# A minibinder against peptide deformylase

The target was peptide deformylase from the Parcubacteria group.

Target sequence: MNIVKYPSPILKKKAKNIKEITKEHVQRIPEMIRTMDANEGIGLAAPQVGISERMIIVKDGEQNLAFFNPRILKKGKAQETEEEGCLSLPGLFTKLRRASQVEVVAQDAKGKPVYVTAKGLSARILQHEIDHLEGKLIINRVSPIARLKLRKQLKAIAKTGSYGHKPPATPQSSS

Starting binder sequence: MTEEEIDAIVKRAAEKLGMPEEEVRKRVEKLIKDGFSINIYELDENGKPTKLLYESGPPSYRDIARFRIRRKR

Predicted starting complex, target first:
């Protein structure tokens, strides 16, 4: 799959709730994982691959977790400020304050409801990916002044598809 | 996590990232100290969490790469 880049309209839309999790939805899990892995990501939301539905992948160590229809029930009071990037904003990084703990309800690949607790980096990833389902990017979470400072980067991404980086080295197959 | 597990993660991640093991170890230790986890539970018919289905494993090299030197300047 190809990563959808800012300013594509799908990234601004609220993703649709999945009424029934079908075999087609489940088959997208490995496709989204491959797409995330090929881009060295630790999270991916379906809108980022052109699918306006409430589905996310979260990497946890060596494991890949899929959540359907995720919804944050509760954010802990403690917050942390850390740098975030986004596969749909190549080369752009900005500091964001996020809750350090969250409680999420979702469905697994079998459609069964699950309750998820997360802290630290995992909480940040969940908040980031669920934001995509609400049509929010990291640039929608910064102050107006911070957003203004990012305008050149956003213009470059919109024009050329990336900002301020060497082209990724084409992996030379060392076969 | 045991020291042996940490050593293995550090060695593997350092090779993957092309970074000194000492720097990778600092990042792994910070990640563990700050805490990160994801736990998944069944929900009963009343929406109450019950059985633990999944508990976080050790960090991957990508988790460690995210903790690269955050000074961009």
């Amino acid at each position: 799959m190809n990563i959808v880049k800012y300013p594509s309209p799908i990234l601004k839309k609220k993703a649709k709730n999945i009424k029934e999790i079908t075999k087609e939805h489940v088959q997208r899990i490995p496709e989204m994982i491959r797409t995330m892995d090929a881009n060295e990501g630790i999270g991916l939301a379906a809108p980022q691959v052109g699918i306006s539905e409430r589905m996310i992948i979260v990497k946890d160590g060596e494991q890949n977790l899929a959540f359907f229809n995720p919804r944050i029930l509760k954010k802990g009071k403690a917050q942390e400020t850390e740098e975030e990037g986004c596969l749909s904003l190549p080369g752009l990084f900005t500091k964001l304050r996020r809750a350090s703990q969250v409680e999420v309800v979702a469905q697994d690949a079998k459609g069964k409801p699950v309750y998820v607790t997360a802290k630290g980096l995992s909480a940040r990833i969940l908040q980031h990916e669920i934001d995509h389902l609400e049509g929010k990017l990291i640039i929608n979470r910064v102050s107006p002044i911070a957003r203004l400072k990012l305008r050149k980067q956003l213009k470059a991404i919109a024009k050329t598809g990336s900002y301020g980086h060497k082209p990724p080295a084409t992996p030379q197959s060392s076969s | 996590m045991t020291e042996e597990e940490i050593d293995a993660i550090v060695k593997r991640a350092a090779e993957k990232l092309g970074m000194p093991e000492e720097e990778v170890r600092k990042r792994v230790e910070k990640l563990i100290k700050d805490g990160f986890s994801i736990n998944i539970y069944e929900l009963d018919e009343n929406g109450k969490p019950t059985k633990l289905l999944y508990e976080s494993g050790p960090p991957s090299y990508r988790d460690i790469a995210r903790f690269r030197i955050r000074r961009k300047r």

Nothing was measured in the laboratory: all structures and effects on binding were computed predictions.

## Loops and strands beside the target's sheet

Round 1 combined p.Ser37Asp, p.Tyr54Ile and p.Ser56Met. The binder's loop residue Ser37 had made backbone hydrogen bonds to target Lys119 and Ser122. Its second-strand Tyr54 and nearby Ser56 had hydrogen-bonded to target Asp60, with Tyr54 also touching target Gln63 and Leu65. Predicted binding was far weaker than for the starting design, which remained the baseline. No reliable pose emerged, so neither a contact nor a single replacement could be blamed.

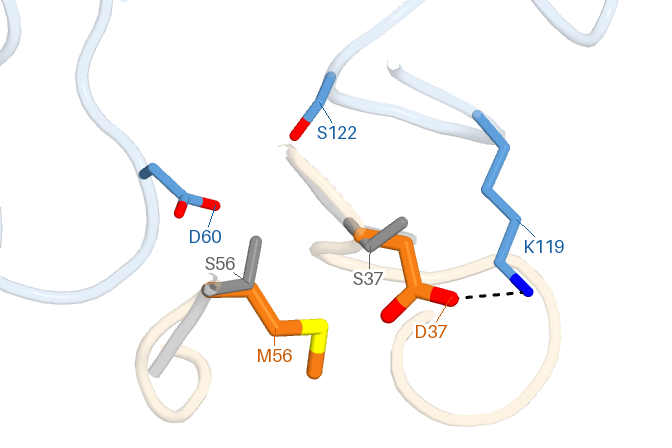
Replacements p.Ser37Asp and p.Ser56Met with target Asp60, Lys119 and Ser122, showing old side chains in gray, new ones in orange and target residues in blue. Each close-up shows one of several predicted models, with close polar atoms joined by dashes; the description keeps to bonds found in a majority of the models.

Round 2 tested p.Arg62Gln in a binder loop. The arginine had formed a salt bridge with target Asp37 and touched target Glu40, Ile42 and the like-charged Lys59. The variant performed about as well as the baseline in silico and was not kept. The pose shifted and glutamine found no lasting partner, suggesting that the arginine's contacts brought little net benefit.

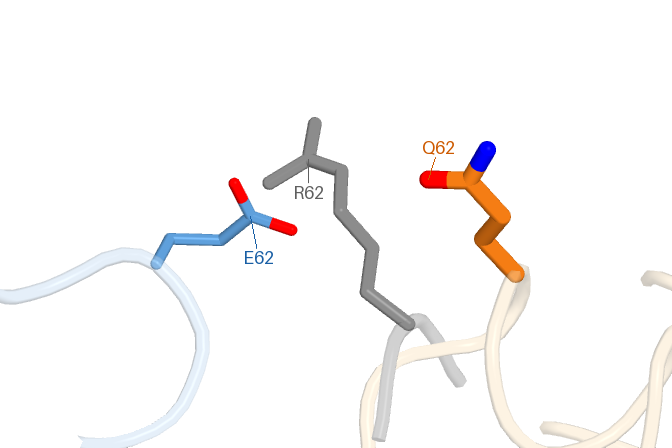
Replacement p.Arg62Gln near target Glu62, with the old binder laid onto the new pose.

Round 3 introduced p.Ser56Tyr at the loop serine that hydrogen-bonded to target Asp60. The design underperformed by a wide margin in silico. Tyrosine lay against Asp60 without that bond, the pose moved, and binder Ser37 lost its hydrogen bond to target Ser122. The ring was probably too bulky for the site.

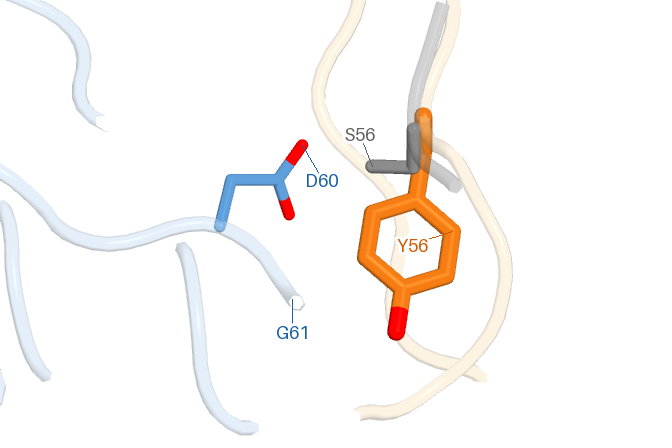
Replacement p.Ser56Tyr beside target Asp60 and Gly61.

In round 4, p.Leu43Lys changed a loop residue resting on target Pro113, Val114 and Tyr115. Modelled binding weakened. Lysine reached the same residues, but its charge presumably suited this largely nonpolar patch less well.

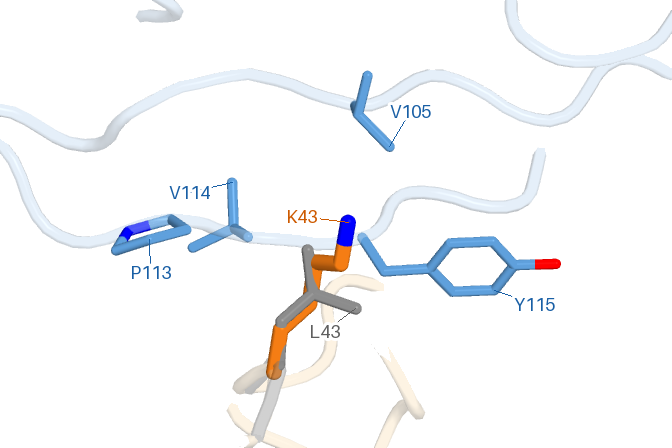
Replacement p.Leu43Lys with target Val105, Pro113, Val114 and Tyr115.

Round 5 paired p.Ile40Phe with p.Pro49Gln. The first-strand isoleucine had nestled among target Leu65, Phe67, Val114 and Val116, while the loop proline touched target Tyr115. The pair underperformed in silico, leaving the starting design in place. Both new residues kept those partners and binder Leu43 gained a backbone bond to target Pro113, but binder Tyr41 lost its packing against target Tyr115, and binder Ser37 its bond to target Ser122. Either a crowding ring or a loosened loop could have been responsible.

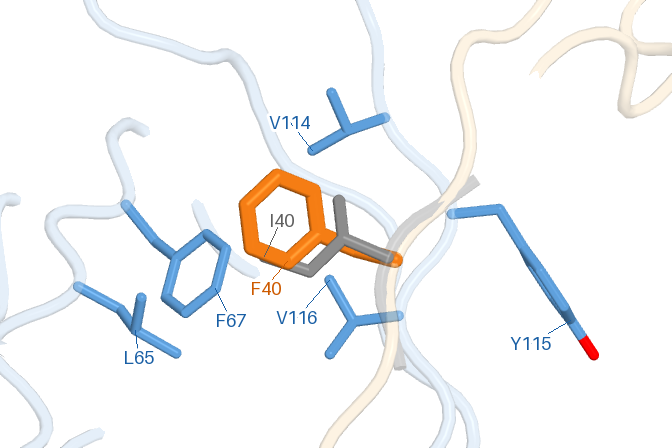
Replacement p.Ile40Phe among target Leu65, Phe67, Val114, Tyr115 and Val116.

## The binder's C-terminal tail

Round 6 brought p.Arg68Glu and p.Arg73Phe. Binder Arg68 had leaned on target Phe93, whereas the terminal Arg73 had no stable partner. Predicted binding was stronger, and this design became the baseline.

In a shifted pose, binder Phe73 settled among target Ile42, Glu84, Leu121, Arg124, Ile125 and His128, with backbone hydrogen bonds to target Gly85 and Leu87. Binder Arg27 and Lys30 gained salt bridges to target Glu83 and Glu80, respectively, although the new Glu68 lay near the like charge of target Glu40. Burial of an aromatic ring in this pocket offered a plausible explanation, but neither replacement was tested alone.

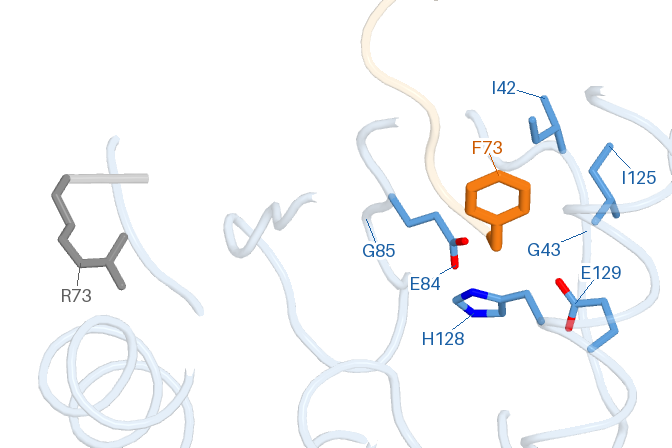
Replacement p.Arg73Phe with target Ile42, Glu84, Gly85, Ile125 and His128, the old binder overlaid on the new pose.

Round 7 combined p.Asn39Gln in the first strand with p.Lys72Arg in the tail. Binder Asn39 had paired through its backbone with target Thr117. The lysine had formed a salt bridge with target Glu40, hydrogen-bonded to the target backbone at Asn39 and Ile42, and touched target Leu87 and Phe93. Computed binding was essentially unchanged, and the baseline stood. Glutamine added a hydrogen bond to Thr117, while arginine kept the salt bridge but lost target Asn39 and Phe93. These effects may have been small or may have cancelled.

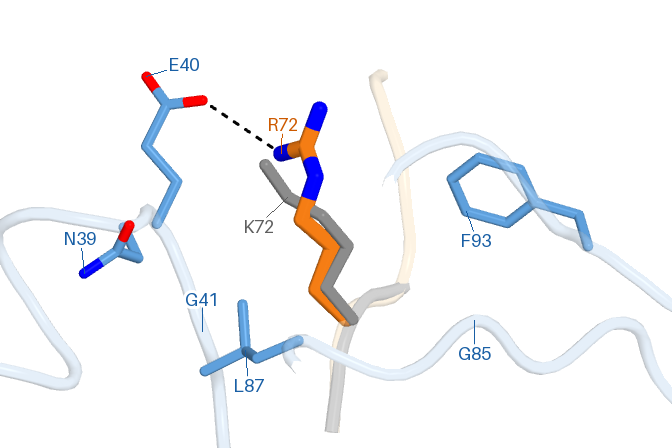
Replacement p.Lys72Arg with target Asn39, Glu40, Leu87 and Phe93.

In round 8, p.Lys72Asp and p.Phe73His altered both the partner of target Glu40 and the ring in the pocket. The variant underperformed the baseline in silico. Aspartate lost the salt bridge and the bond to target Asn39. Histidine kept the backbone bonds but no longer touched target Glu84, Leu121 or Arg124. Charge reversal and a smaller, more polar ring could each have contributed.

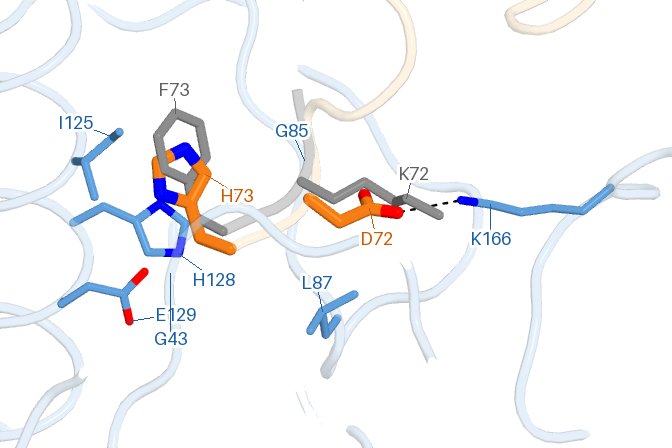
Replacements p.Lys72Asp and p.Phe73His near target Gly85, Leu87, Ile125 and His128.

Round 9 joined p.Tyr54His, p.Arg71Ile and p.Lys72Asn. The tyrosine had contacted target Asp60, Gln63 and Leu65; the arginine, target Ile42, Gly85 and Leu121; and the lysine, target Glu40 and its surroundings. Predicted binding was weaker, and the set was discarded. Histidine still hydrogen-bonded to Asp60 but lost Gln63, isoleucine lost Leu121, and asparagine gave up the salt bridge while bonding to the backbone of target Cys86. Reduced packing or lost charge pairing might have explained the decline.

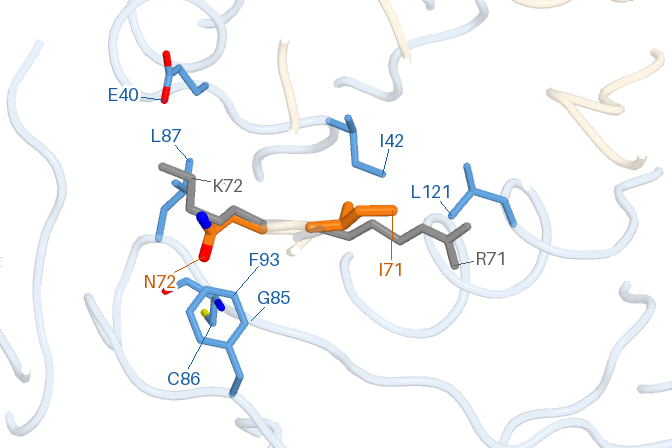
Replacements p.Arg71Ile and p.Lys72Asn with target Glu40, Ile42, Gly85, Cys86 and Leu121.

## The first strand and its flanks

Round 10 tested p.Leu43Val, where leucine lay against target Pro113, Val114 and Tyr115. The design roughly matched the baseline in silico and was not adopted. Valine covered the same patch, and binder Ile40 regained a contact with target Leu65 lost in round 6. A smaller nonpolar side chain apparently sufficed.

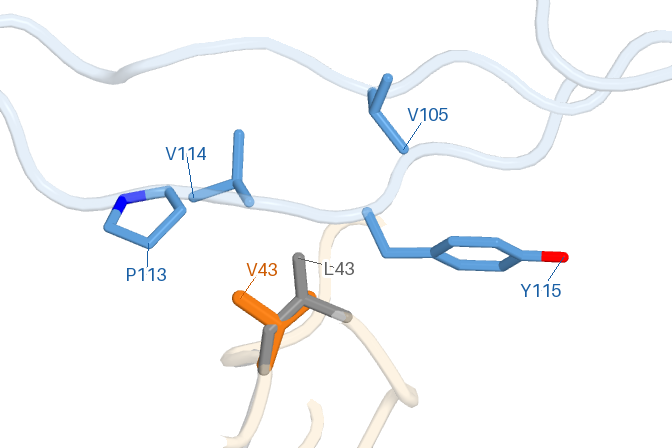
Replacement p.Leu43Val against target Val105, Pro113, Val114 and Tyr115.

Round 11 combined p.Asp34Gln, p.Asn39Gln and p.Leu43Val. Asp34, in the binder's second helix, had sat near the like-charged target Glu80, while the other two residues lined the target strand from Pro113 to Thr117. The combination outperformed the baseline in silico, and all three replacements were carried forward. Binder Gln34 rested against Glu80, Gln39 added a hydrogen bond to Thr117, and Val43 kept leucine's partners. Relief of charge repulsion was a reasonable inference, since the other two replacements had appeared in neutral variants, but p.Asp34Gln was never isolated.

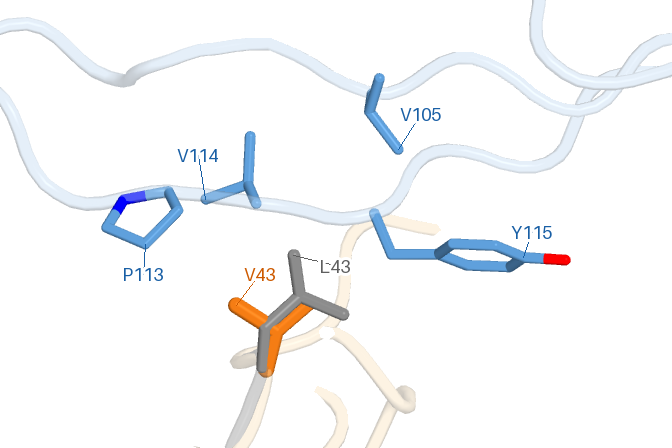
Replacement p.Leu43Val in round 11, with target Val105, Pro113, Val114 and Tyr115.

In round 12, p.Gln39Gly changed the strand residue that bonded to target Thr117 through both backbone and side chain. Weaker binding was predicted. Only the backbone bond survived, and binder Ile40 lost contact with target Val116. Because asparagine had served without the extra bond, the likelier cause was that flexible glycine destabilized the strand.

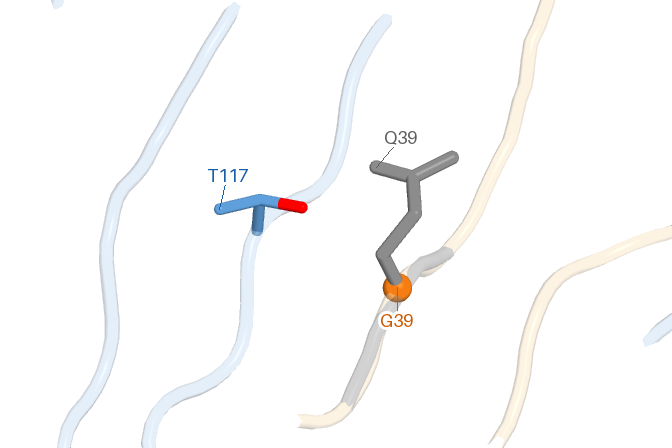
Replacement p.Gln39Gly opposite target Thr117.

Round 13 placed p.Phe36Pro in the loop before that strand, where phenylalanine had touched target Gly120 and Leu121. Modelled binding strengthened, making this the new baseline. Proline only grazed target Lys119, but binder Gln34 gained a backbone hydrogen bond to that residue, and binder Ser37 gained hydrogen bonds to target Asp60 and Ser122. The salt bridges from binder Arg27 and Lys30 disappeared. Proline may have helped indirectly, by holding the loop in a shape that positioned its neighbours.

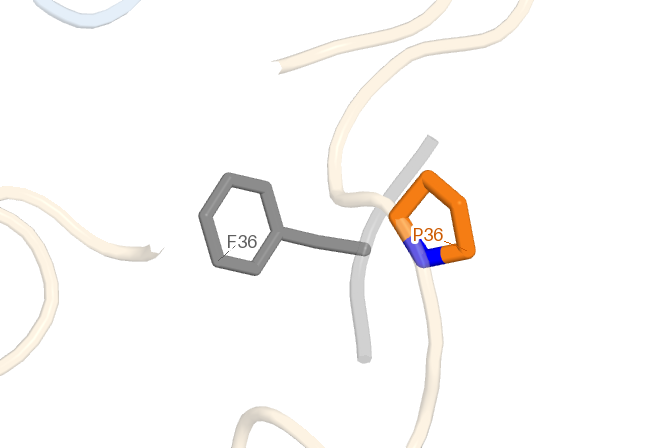
Replacement p.Phe36Pro, with the old binder laid onto the new pose and no target residue close enough to draw.

## Around target Asp60 and Glu40

Round 14 made p.Asp63Glu at a loop position that only brushed target Leu121. Predicted binding hardly moved, and aspartate was retained. Glutamate lay more fully against Leu121 but approached the negative target Asp60, so packing and repulsion may have offset each other.

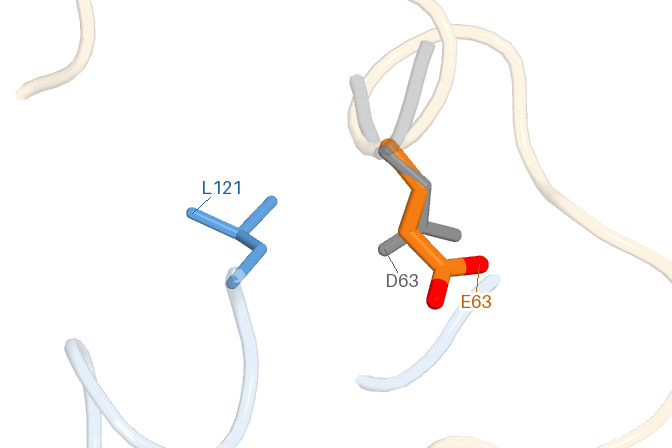
Replacement p.Asp63Glu near target Leu121.

Round 15 introduced p.Ile38Asn in the first strand, where isoleucine had fitted against target Asp60, Leu65 and Ser122. This variant underperformed in silico. Asparagine hydrogen-bonded to Asp60 and Ser122, but binder Ser37 lost its bonds to those same residues, and binder Tyr54 its packing against Asp60. The amide seemed to compete for partners that were already satisfied while sacrificing nonpolar surface.

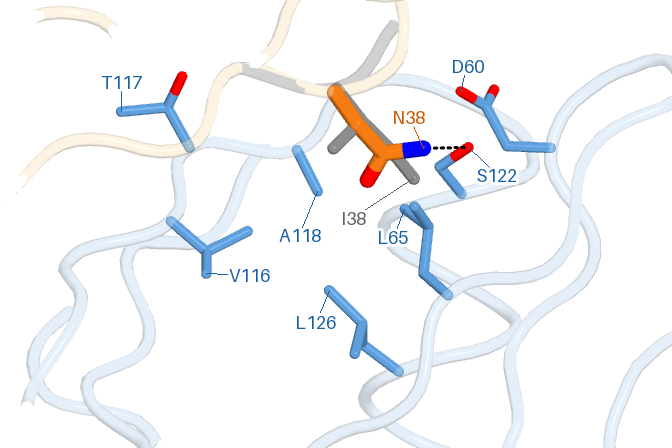
Replacement p.Ile38Asn among target Asp60, Leu65, Val116, Ala118 and Ser122.

In round 16, p.Ser56His changed the loop serine bonded to target Asp60. Computed binding was much weaker than the baseline's. Histidine kept a hydrogen bond to Asp60 and also pressed against it, so the contacts alone did not explain the loss. Taken with the tyrosine and methionine variants, the result suggested little tolerance for bulk here.

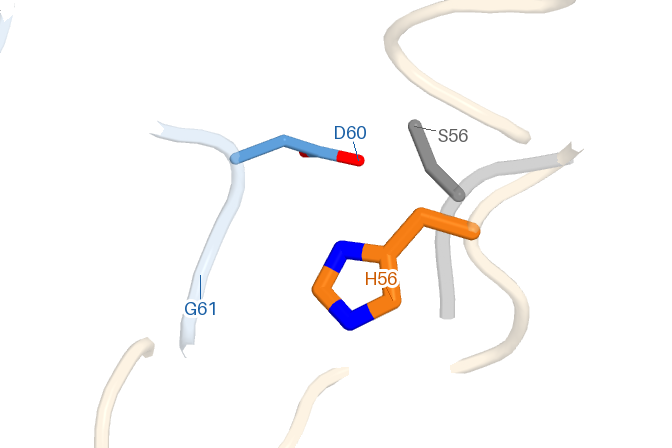
Replacement p.Ser56His beside target Asp60 and Gly61.

Round 17 tested p.Lys72Arg alone, at the tail lysine that engaged target Asn39, Glu40, Ile42, Leu87 and Phe93. The design was on a par with the baseline in silico, and lysine stayed. Arginine preserved the salt bridge but lost the bond to target Asn39, while binder Phe73 gained a backbone hydrogen bond to target Gln48. Either positive side chain appeared adequate.

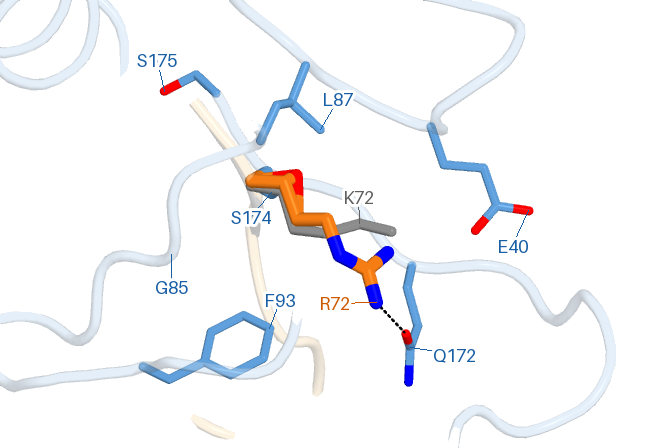
Replacement p.Lys72Arg with target Glu40, Gly85, Leu87 and Phe93.

## The interface as a whole

The best design came from round 13 and carried p.Asp34Gln, p.Phe36Pro, p.Asn39Gln, p.Leu43Val, p.Arg68Glu and p.Arg73Phe. It far outperformed the starting design in silico, and its interface was predicted with confidence.

Final binder sequence: MTEEEIDAIVKRAAEKLGMPEEEVRKRVEKLIKQGPSIQIYEVDENGKPTKLLYESGPPSYRDIARFEIRRKF

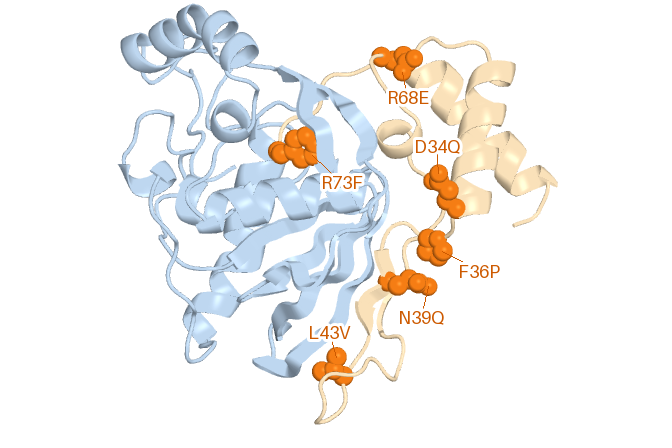
The final complex, with the target in pale blue, the binder in pale orange and side chains that differ from the start as orange spheres.

The predictions favored a binder strand paired with the target backbone at Tyr115, Thr117 and Lys119. Along that stretch of the binder, they preferred isoleucine at 38 and 40, asparagine or glutamine over glycine at 39, and leucine or valine over lysine at 43. Proline suited binder position 36, and a neutral residue at 34 probably avoided repulsion from target Glu80. Target Asp60 was best met by hydrogen bonds from binder Ser37, Tyr54 and Ser56.

In the binder's tail, the favored designs placed Phe73 in the pocket lined by target Ile42, Ile125 and His128, with lysine or arginine at 72 facing target Glu40. Designs that gave up that positive charge along with nearby packing had weaker predicted binding. The clearest thing to avoid was a large side chain at binder position 56, which accompanied every steep predicted loss.